The problem this site poses is a mixed surface: a greasy patch of tryptophan, leucine, valine and proline, broken up by a histidine, basic side chains and stretches of exposed backbone. A binder has to fill the greasy part without leaving its own polar groups unsatisfied. The target is an AlpA family transcriptional regulator from unclassified Acidovorax, possibly one domain of it. The binder is a nanobody. Structures and binding effects here are all computed; none is measured.

Target sequence: MIDSTQHTLPQYNDSSLLRASDIFSTPRRRGVLPIGKTTFYRWVDKGLVPKGKKISGTPLWPYAVIRQLAEHLPQ
Starting binder: QVQLQESGGGLVEAGGSLRLSCLGSGLAFRIYDVGWFRQAPGKEREFVASIDMLGDTTNYADSVKGRFTISRDNAKNTVYLQMSSLKPEDTAVYYCAGRDLRGRVVWGQGTQVTVSS

Predicted structure:
């Protein structure tokens, strides 16, 4: 049984800034998008997901941007 | 929630060219497969062209192959239909349609293309 933290997303608001690891999913950890790491970065490279804004060298994405995409993906 | 707005229709002489645009609202449009369809008066709506979300796969109706090109520009949130060598038979209302990865479909309101001889 997968523990509840791997299937329960943190409560974000639209201005929350997410790291890539908060966004993509793995078999053991649910991210905001039901897509894996490789697919997430391919979508960024192809412009399907906007580039993250670097803050202290770390690319970050507003939750509002990611939530908009999540609505149109299979759950 | 994604809305589609077609533009670029109009009156053009046979043999001419026209570019239609399908502007999508919001970033989610970038992960839609998009198609163009057309409907002439008294006829059923017919498929014209389609492009997948990655831009890797395109399809065309036999009647437009070699004359029409579909493309997309994710930076502008827009899908284009470049129409060349236009014929009076191409006269129709042109619609764009988008399908998300859940299979939900949205349609634009259409843009009139009229090809005069």
């Amino acid at each position: 049984m997968i523990d509840s933290t791997q299937h329960t997303l943190p409560q974000y608001n639209d201005s929350s800034l997410l790291r890539a690891s908060d966004i993509f999913s793995t078999p053991r950890r649910r991210g905001v998008l039901p897509i894996g790491k490789t697919t997430f970065y391919r979508w960024v490279d192809k412009g399907l997901v906007p580039k993250g804004k670097k803050i202290s060298g770390t690319p970050l994405w507003p939750y509002a941007v990611i939530r908009q995409l999540a609505e149109h993906l299979p759950q | 929630q994604v809305q589609l707005q077609e533009s670029g229709g109009g009156l053009v002489e046979a043999g001419g060219s026209l570019r239609l645009s399908c502007l999508g609202s919001g970033l989610a449009f970038r992960i839609y497969d998009v198609g163009w369809f057309r409907q002439a008066p008294g006829k059923e709506r017919e498929f014209v062209a389609s492009i997948d979300m990655l831009g890797d796969t395109t399809n065309y109706a036999d009647s437009v192959k070699g004359r029409f090109t579909i493309s997309r520009d994710n930076a502008k949130n827009t899908v284009y239909l470049q129409m060349s060598s236009l014929k009076p038979e191409d006269t129709a209302v042109y619609y764009c349609a988008g399908r998300d990865l859940r299979g939900r479909v949205v349609w634009g309101q259409g843009t009139q293309v009229t090809v005069s001889s």

Residues are numbered sequentially along each chain. On the target, the site runs from Arg42 through Pro50 and from Val65 through Pro74. In the starting binder, CDR1 lays Leu27 on target Pro50 and Val65, and Ile31 on Trp43, Leu48 and Leu73. Arg30 hydrogen-bonds the backbone of Gly47, and Tyr32 hydrogen-bonds His72. CDR2 brings Met53 and Leu54 to Leu48. CDR3 supplies Asp100, Leu101, Arg102 and Arg104 around Glu71, His72 and Leu73. This is the first template.

The first candidate carries A28R/D56L/R104N. Assuming the binder acquires these replacements, the complex with the target is predicted to be much less stable. In the template, CDR1 Ala28 sits against His72, CDR2 Asp56 only grazes Lys46, and CDR3 Arg104 hydrogen-bonds both His72 and the backbone of Glu71. The model gives no trustworthy placement for the new side chains. Asparagine is shorter and uncharged, which may cost the Arg104 bonds, but the three effects cannot be separated. The template stays.

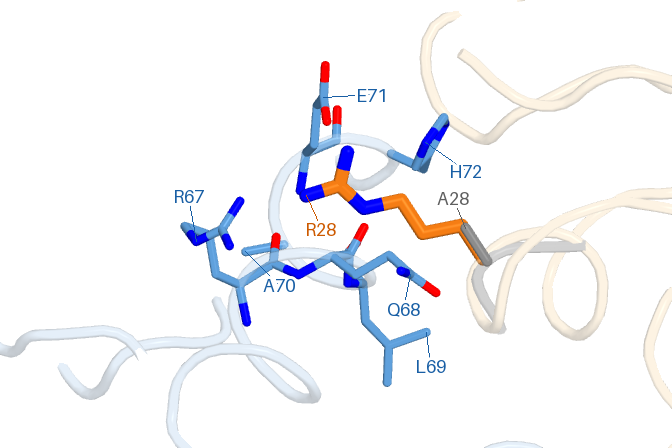
Replacement A28R laid onto the earlier design's pose, with the old side chain gray, the new one orange and target residues including Gln68, Leu69 and His72 blue. Here and below, any dashes link polar atoms that lie close in one sampled model; the text goes by what most predictions agree on, which may be fewer bonds.

The next candidate carries L27P/L54Y. If this pair is applied to the binder, binding is predicted to go up. In CDR1, Pro27 keeps Val65 and exchanges Pro50 for Gln68. In CDR2, Leu54 touches only Leu48, whereas Tyr54 also covers Arg42 and Trp43 and hydrogen-bonds Trp43. Framework Asn74 now rests on Gly47. The larger, partly polar tyrosine probably suits this mixed patch, though the pair is not separated. Both replacements enter the template.

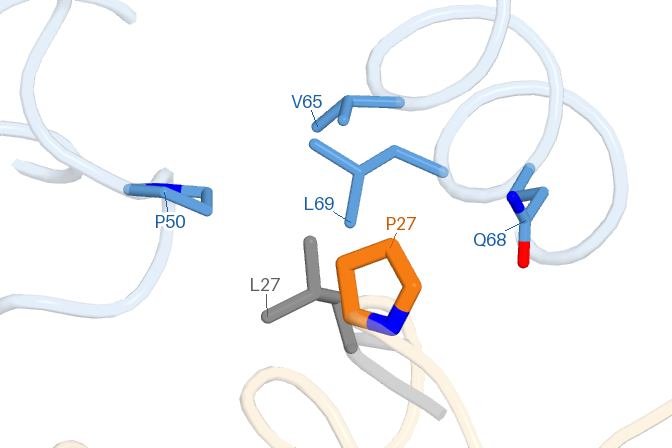
Replacement L27P beside target residues Pro50, Val65, Gln68 and Leu69.

The next candidate carries L101M alone. Think of it as a large predicted downgrade to binding. In the template, CDR3 Leu101 packs on Trp43 and Leu73 and pairs backbone to backbone with His72. Methionine is also greasy, and its pose is unreliable, so the contacts do not explain the size of the drop. The template stays.

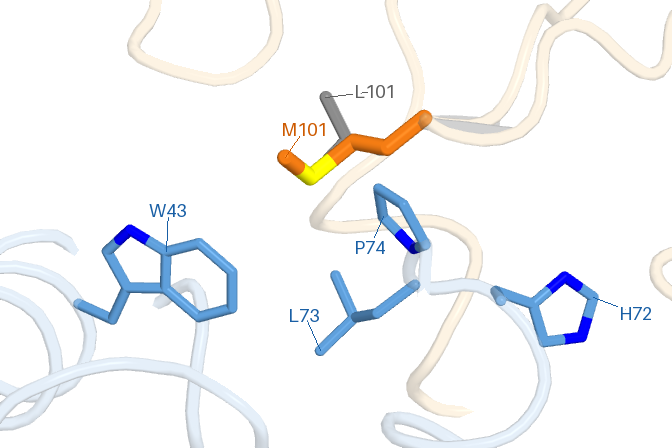
Replacement L101M beside target residues Trp43, His72, Leu73 and Pro74.

The next candidate carries G26A/R104N. Assuming the binder acquires both, the complex with the target is predicted to be much less stable. CDR1 Gly26 merely brushes Gln68, while Arg104 still bonds to His72 and the Glu71 backbone. No dependable pose emerges. Losing arginine's reach and charge is a plausible cause, but G26A is not ruled out. The template stays.

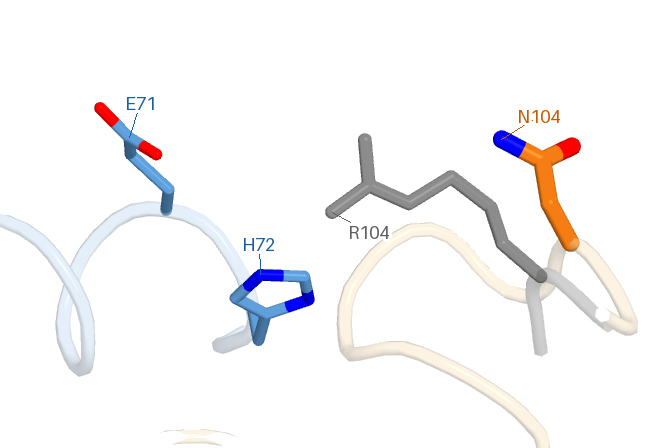
Replacement R104N laid onto the earlier design's pose, beside target residues Glu71 and His72.

The next candidate carries Y54F/V105T. If the pair is applied to the binder, binding is predicted to stay flat. Phe54 lacks the hydroxyl, so the hydrogen bond to Trp43 goes; its packing also shrinks to Leu48 alone. Residue 105, in CDR3, has no steady target contact before or after. The lost contacts would suggest a penalty, and nothing visible explains its absence. The template stays.

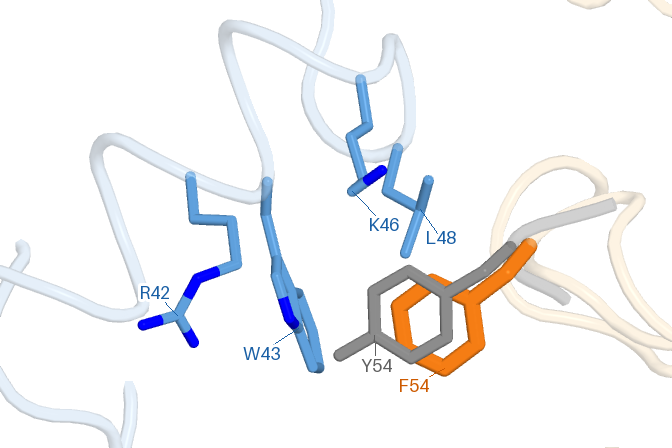
Replacement Y54F beside target residues Arg42, Trp43, Lys46 and Leu48.

The next candidate carries R30Y alone. Think of it as a large predicted downgrade to binding. CDR1 Arg30 packs on Leu48 and Pro50 while its side chain hydrogen-bonds the Gly47 backbone. Tyrosine has no reliable pose here; it is bulky and lacks arginine's charge, which may be why it fails to substitute. The template stays.

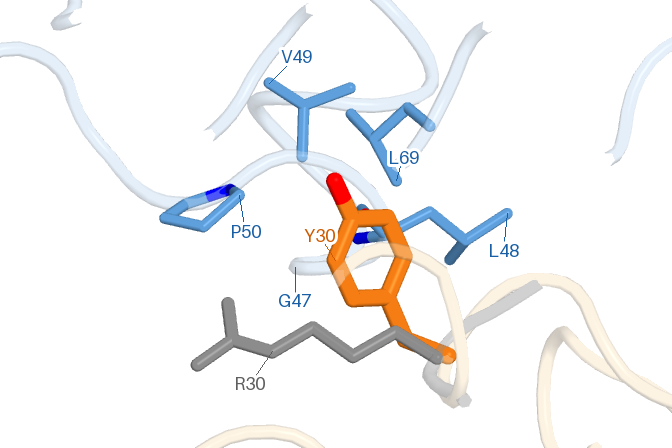
Replacement R30Y laid onto the earlier design's pose, beside target residues from Gly47 to Pro50 and Leu69.

The next candidate carries R30S/I31H/L101V. Assuming the binder acquires all three, the complex with the target is predicted to be much less stable. Ile31 fills a greasy pocket of Trp43, Leu48, Leu69 and Leu73, where a polar histidine is likely a poor match. Serine is also far shorter than Arg30, and valine smaller than Leu101. The new pose is uncertain and the shares of blame are unknown. The template stays.

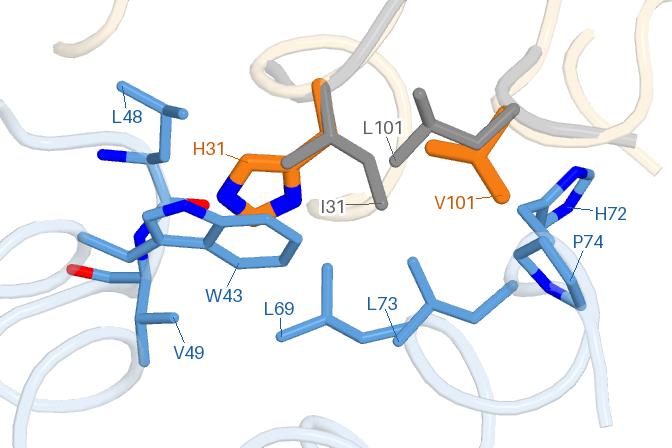
Replacements I31H and L101V laid onto the earlier design's pose, beside target residues including Trp43, Leu48, Leu69 and Leu73.

The next candidate carries I31L/D56S. If both are applied to the binder, binding is predicted to go down sharply. Leucine keeps the greasy character of Ile31, but with a different shape. Asp56, in the current template, forms a salt bridge with Lys46, which uncharged serine cannot make. That loss may contribute, though the pose is unsettled and the pair is not separated. The template stays.

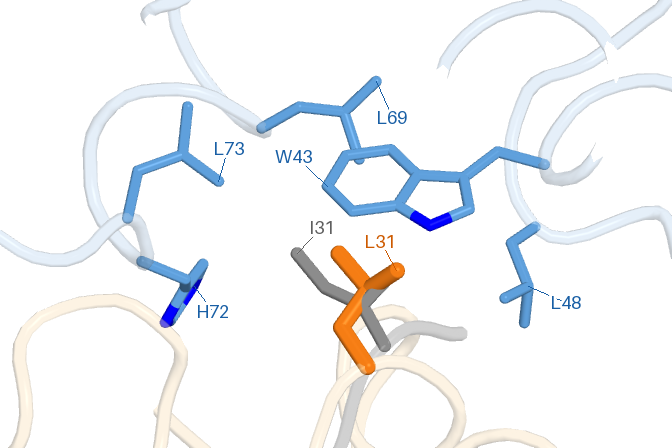
Replacement I31L beside target residues Trp43, Leu48, Leu69, His72 and Leu73.

The next candidate carries R30W/R102I. Think of the pair as a large predicted downgrade to binding. Arg30 works at Gly47, Leu48 and Pro50; CDR3 Arg102 hydrogen-bonds the Glu71 backbone and packs on His72, Leu73 and Pro74. Both replacements remove a positive charge, and isoleucine cannot make a side-chain hydrogen bond, a likely cost. No firm pose shows which matters more. The template stays.

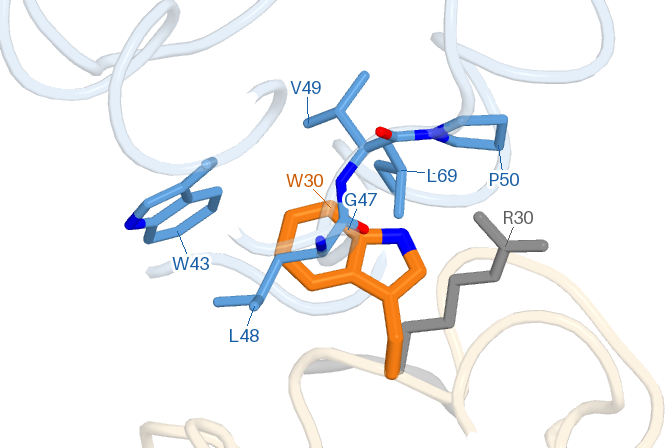
Replacement R30W laid onto the earlier design's pose, beside target residues including Trp43, Gly47, Leu48 and Pro50.

The next candidate carries P27F/R102Y. Assuming the binder acquires both, the complex with the target is predicted to be much less stable. Pro27 is a compact contact for Val65 and Gln68, and phenylalanine is much larger. Tyrosine at 102 again gives up arginine's charge near Glu71. Either could hurt, and the model does not place them confidently. The template stays.

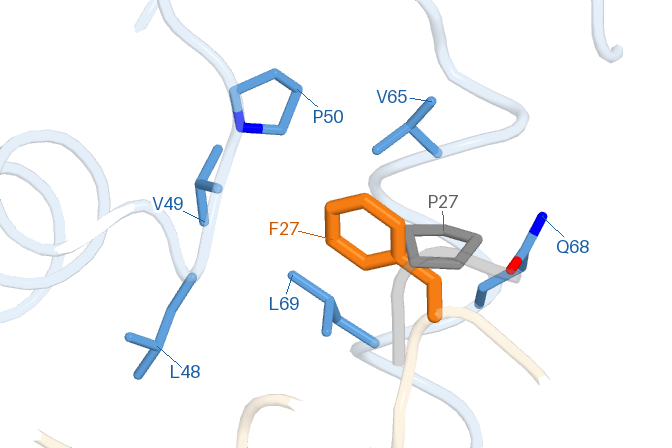
Replacement P27F beside target residues including Pro50, Val65, Gln68 and Leu69.

The next candidate carries P27L/Y32K. If both are applied to the binder, binding is predicted to go down sharply. P27L restores the starting residue, while Y32K swaps an aromatic ring that packs on and hydrogen-bonds His72 for a flexible charged chain. Losing the ring is a plausible reason, but the pose is unclear and the two are not separated. The template stays.

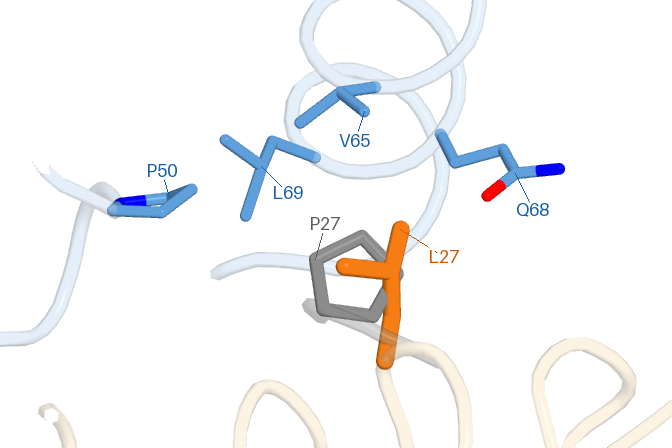
Replacement P27L beside target residues Pro50, Val65, Gln68 and Leu69.

The next candidate carries Y32F alone. Think of it as a large predicted upgrade to binding. Phe32 keeps its packing on His72 but loses the hydrogen bond, and Asn74 lets go of Gly47. The gain therefore comes despite fewer contacts; perhaps burying the tyrosine hydroxyl costs more than its bond returns. Y32F enters the template.

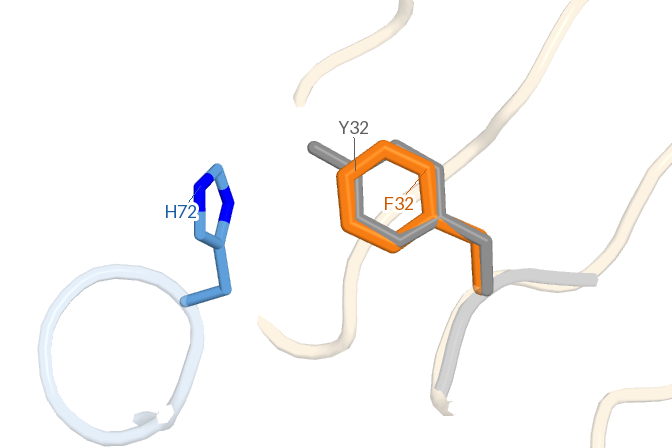
Replacement Y32F beside target residue His72.

The next candidate carries F32L/R102K. Assuming the binder acquires both, the complex with the target is predicted to be much less stable. Leucine is greasy but not aromatic, so it cannot offer His72 a ring. Lysine keeps the charge of Arg102 but not its broader hydrogen-bonding group. Either loss might matter; the pose is too uncertain to say. The template stays.

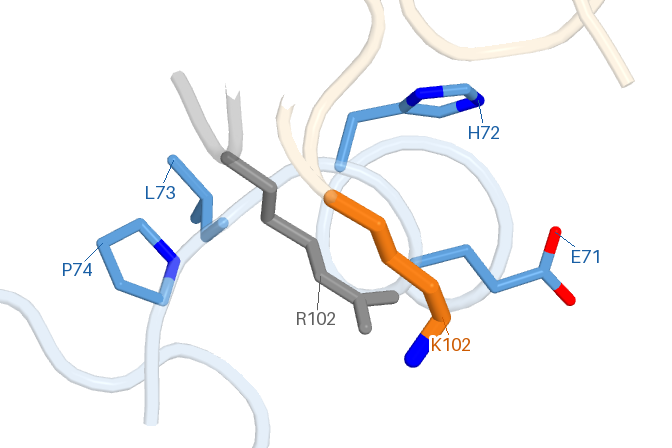
Replacement R102K laid onto the earlier design's pose, beside target residues Glu71, His72, Leu73 and Pro74.

The next candidate carries D33T/M53P/L101M. If all three are applied to the binder, binding is predicted to go up. Residue 33, in CDR1, has no steady target contact either way. Pro53 keeps Leu48 but drops Trp43, and Met101 reproduces every contact of Leu101. Asn74 returns to Gly47, now hydrogen-bonding its backbone as well, which may help. L101M fared badly alone in an earlier template, so its effect seems to depend on context. All three enter the template, without individual credit.

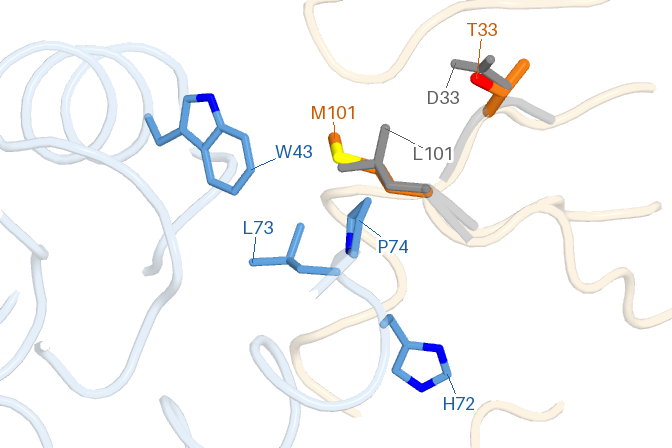
Replacements L101M and D33T beside target residues Trp43, His72, Leu73 and Pro74.

The next candidate carries R30K/D100S. Think of the pair as a large predicted downgrade to binding. Lys30 retains Leu48 but loses Pro50. In CDR3, Ser100 still packs on His72 but loses the hydrogen bond Asp100 makes, perhaps for want of its charge. Ala28 also leaves Leu69, and Asn74 leaves Gly47. The template stays.

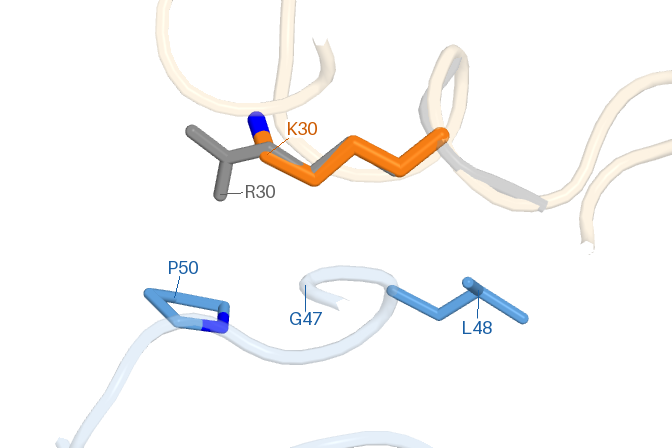
Replacement R30K beside target residues Gly47, Leu48 and Pro50.

The next candidate carries R30M/Y54M. Assuming the binder acquires both, the complex with the target is predicted to be much less stable. Met30 makes only glancing contact with Gly47 and Leu48. Met54 still packs on Arg42, Trp43, Lys46 and Leu48 but, having no hydroxyl, loses the hydrogen bond to Trp43. Met101 gains Pro74, and Asn74 moves its hydrogen bond from the Gly47 backbone to that of Lys46. Weaker contact at 30 is a likely factor, not a proven one. The template stays.

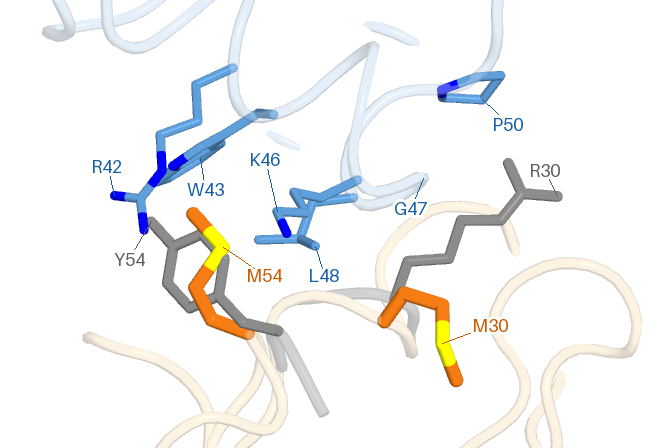
Replacements Y54M and R30M beside target residues including Arg42, Trp43, Lys46 and Leu48.

The next candidate carries G26K/Y54P/D100G. If all three are applied to the binder, binding is predicted to go down sharply. Proline is too small to cover what Tyr54 covers, and glycine has no side chain to hydrogen-bond His72 as Asp100 does. Those losses probably weigh more than a change at Gly26, which only brushes Gln68, but no reliable pose tests this. The template stays.

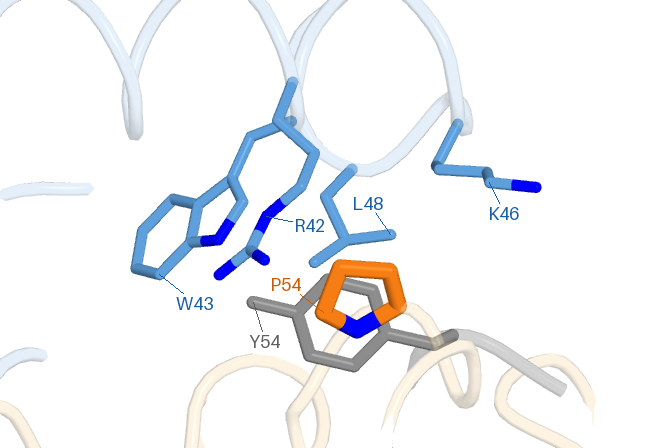
Replacement Y54P beside target residues Arg42, Trp43, Lys46 and Leu48.

The next candidate carries R30Y alone, now in the updated template. Think of it as a large predicted downgrade to binding. Arg30 here packs on Leu48 and Pro50 without its earlier hydrogen bond to Gly47. Tyrosine again finds no dependable pose, so its poor fit does not seem to hinge on that bond alone. The template stays.

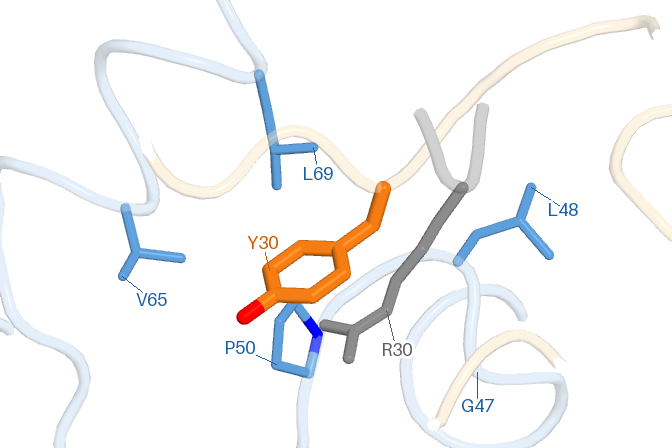
Replacement R30Y laid onto the earlier design's pose, beside target residues including Gly47, Leu48, Pro50 and Leu69.

The next candidate carries R30I alone. Assuming the binder acquires it, the complex with the target is predicted to be much less stable. Ile30 keeps Leu48 but loses Pro50, and neighbors slip too: Ile31 leaves Trp43, Pro53 leaves Leu48, and Tyr54 leaves Arg42. A shorter, uncharged side chain seems unable to hold this edge together. The template stays.

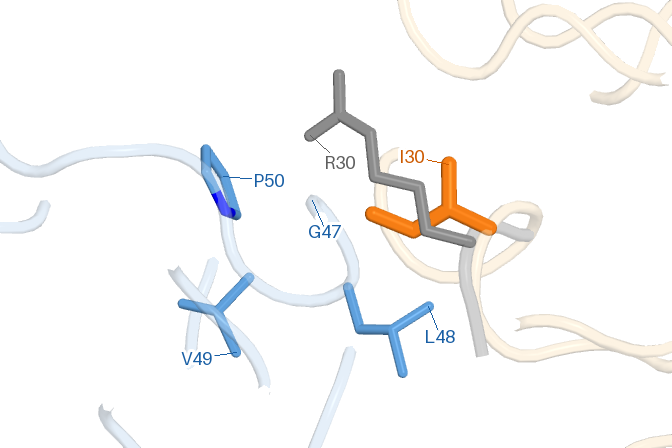
Replacement R30I beside target residues Gly47, Leu48, Val49 and Pro50.

The best design overall is therefore the template set by D33T/M53P/L101M, which also carries L27P/L54Y and Y32F. It is predicted to bind far better than the starting binder.

Final binder: QVQLQESGGGLVEAGGSLRLSCLGSGPAFRIFTVGWFRQAPGKEREFVASIDPYGDTTNYADSVKGRFTISRDNAKNTVYLQMSSLKPEDTAVYYCAGRDMRGRVVWGQGTQVTVSS

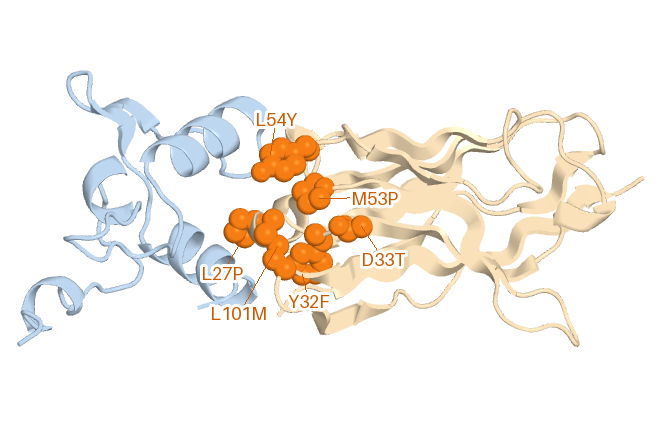
The whole final complex, with the target pale blue, the binder pale orange and the side chains that differ from the start shown as orange spheres.

What this target wants, as far as the predictions go, is a greasy, well-shaped center with a few polar anchors around it. The firmest lessons come from single replacements. Position 32 favors phenylalanine, an aromatic ring against His72 without a hydroxyl. Position 30 favors arginine against Leu48 and Pro50: tyrosine and isoleucine each fail alone, and serine, tryptophan, lysine and methionine all appear in losing combinations.

Other lessons are less certain because edits came together. Position 54 favors a broad aromatic over Arg42, Trp43 and Leu48; tyrosine and phenylalanine look equivalent, while methionine and proline occur only in losing candidates. Position 31 favors isoleucine in the greasy pocket, and position 27 a compact proline. Arginine at 102 and 104, near Glu71 and His72, and aspartate at 100, facing His72, are best left alone. At 101, methionine is predicted to hurt in one setting and to be tolerated in another, so it should be judged only in its context.

The predictions advise against trimming the polar anchors or giving up arginine at position 30. They also caution against counting contacts: the hydrogen bond lost at position 32 accompanies a large predicted gain.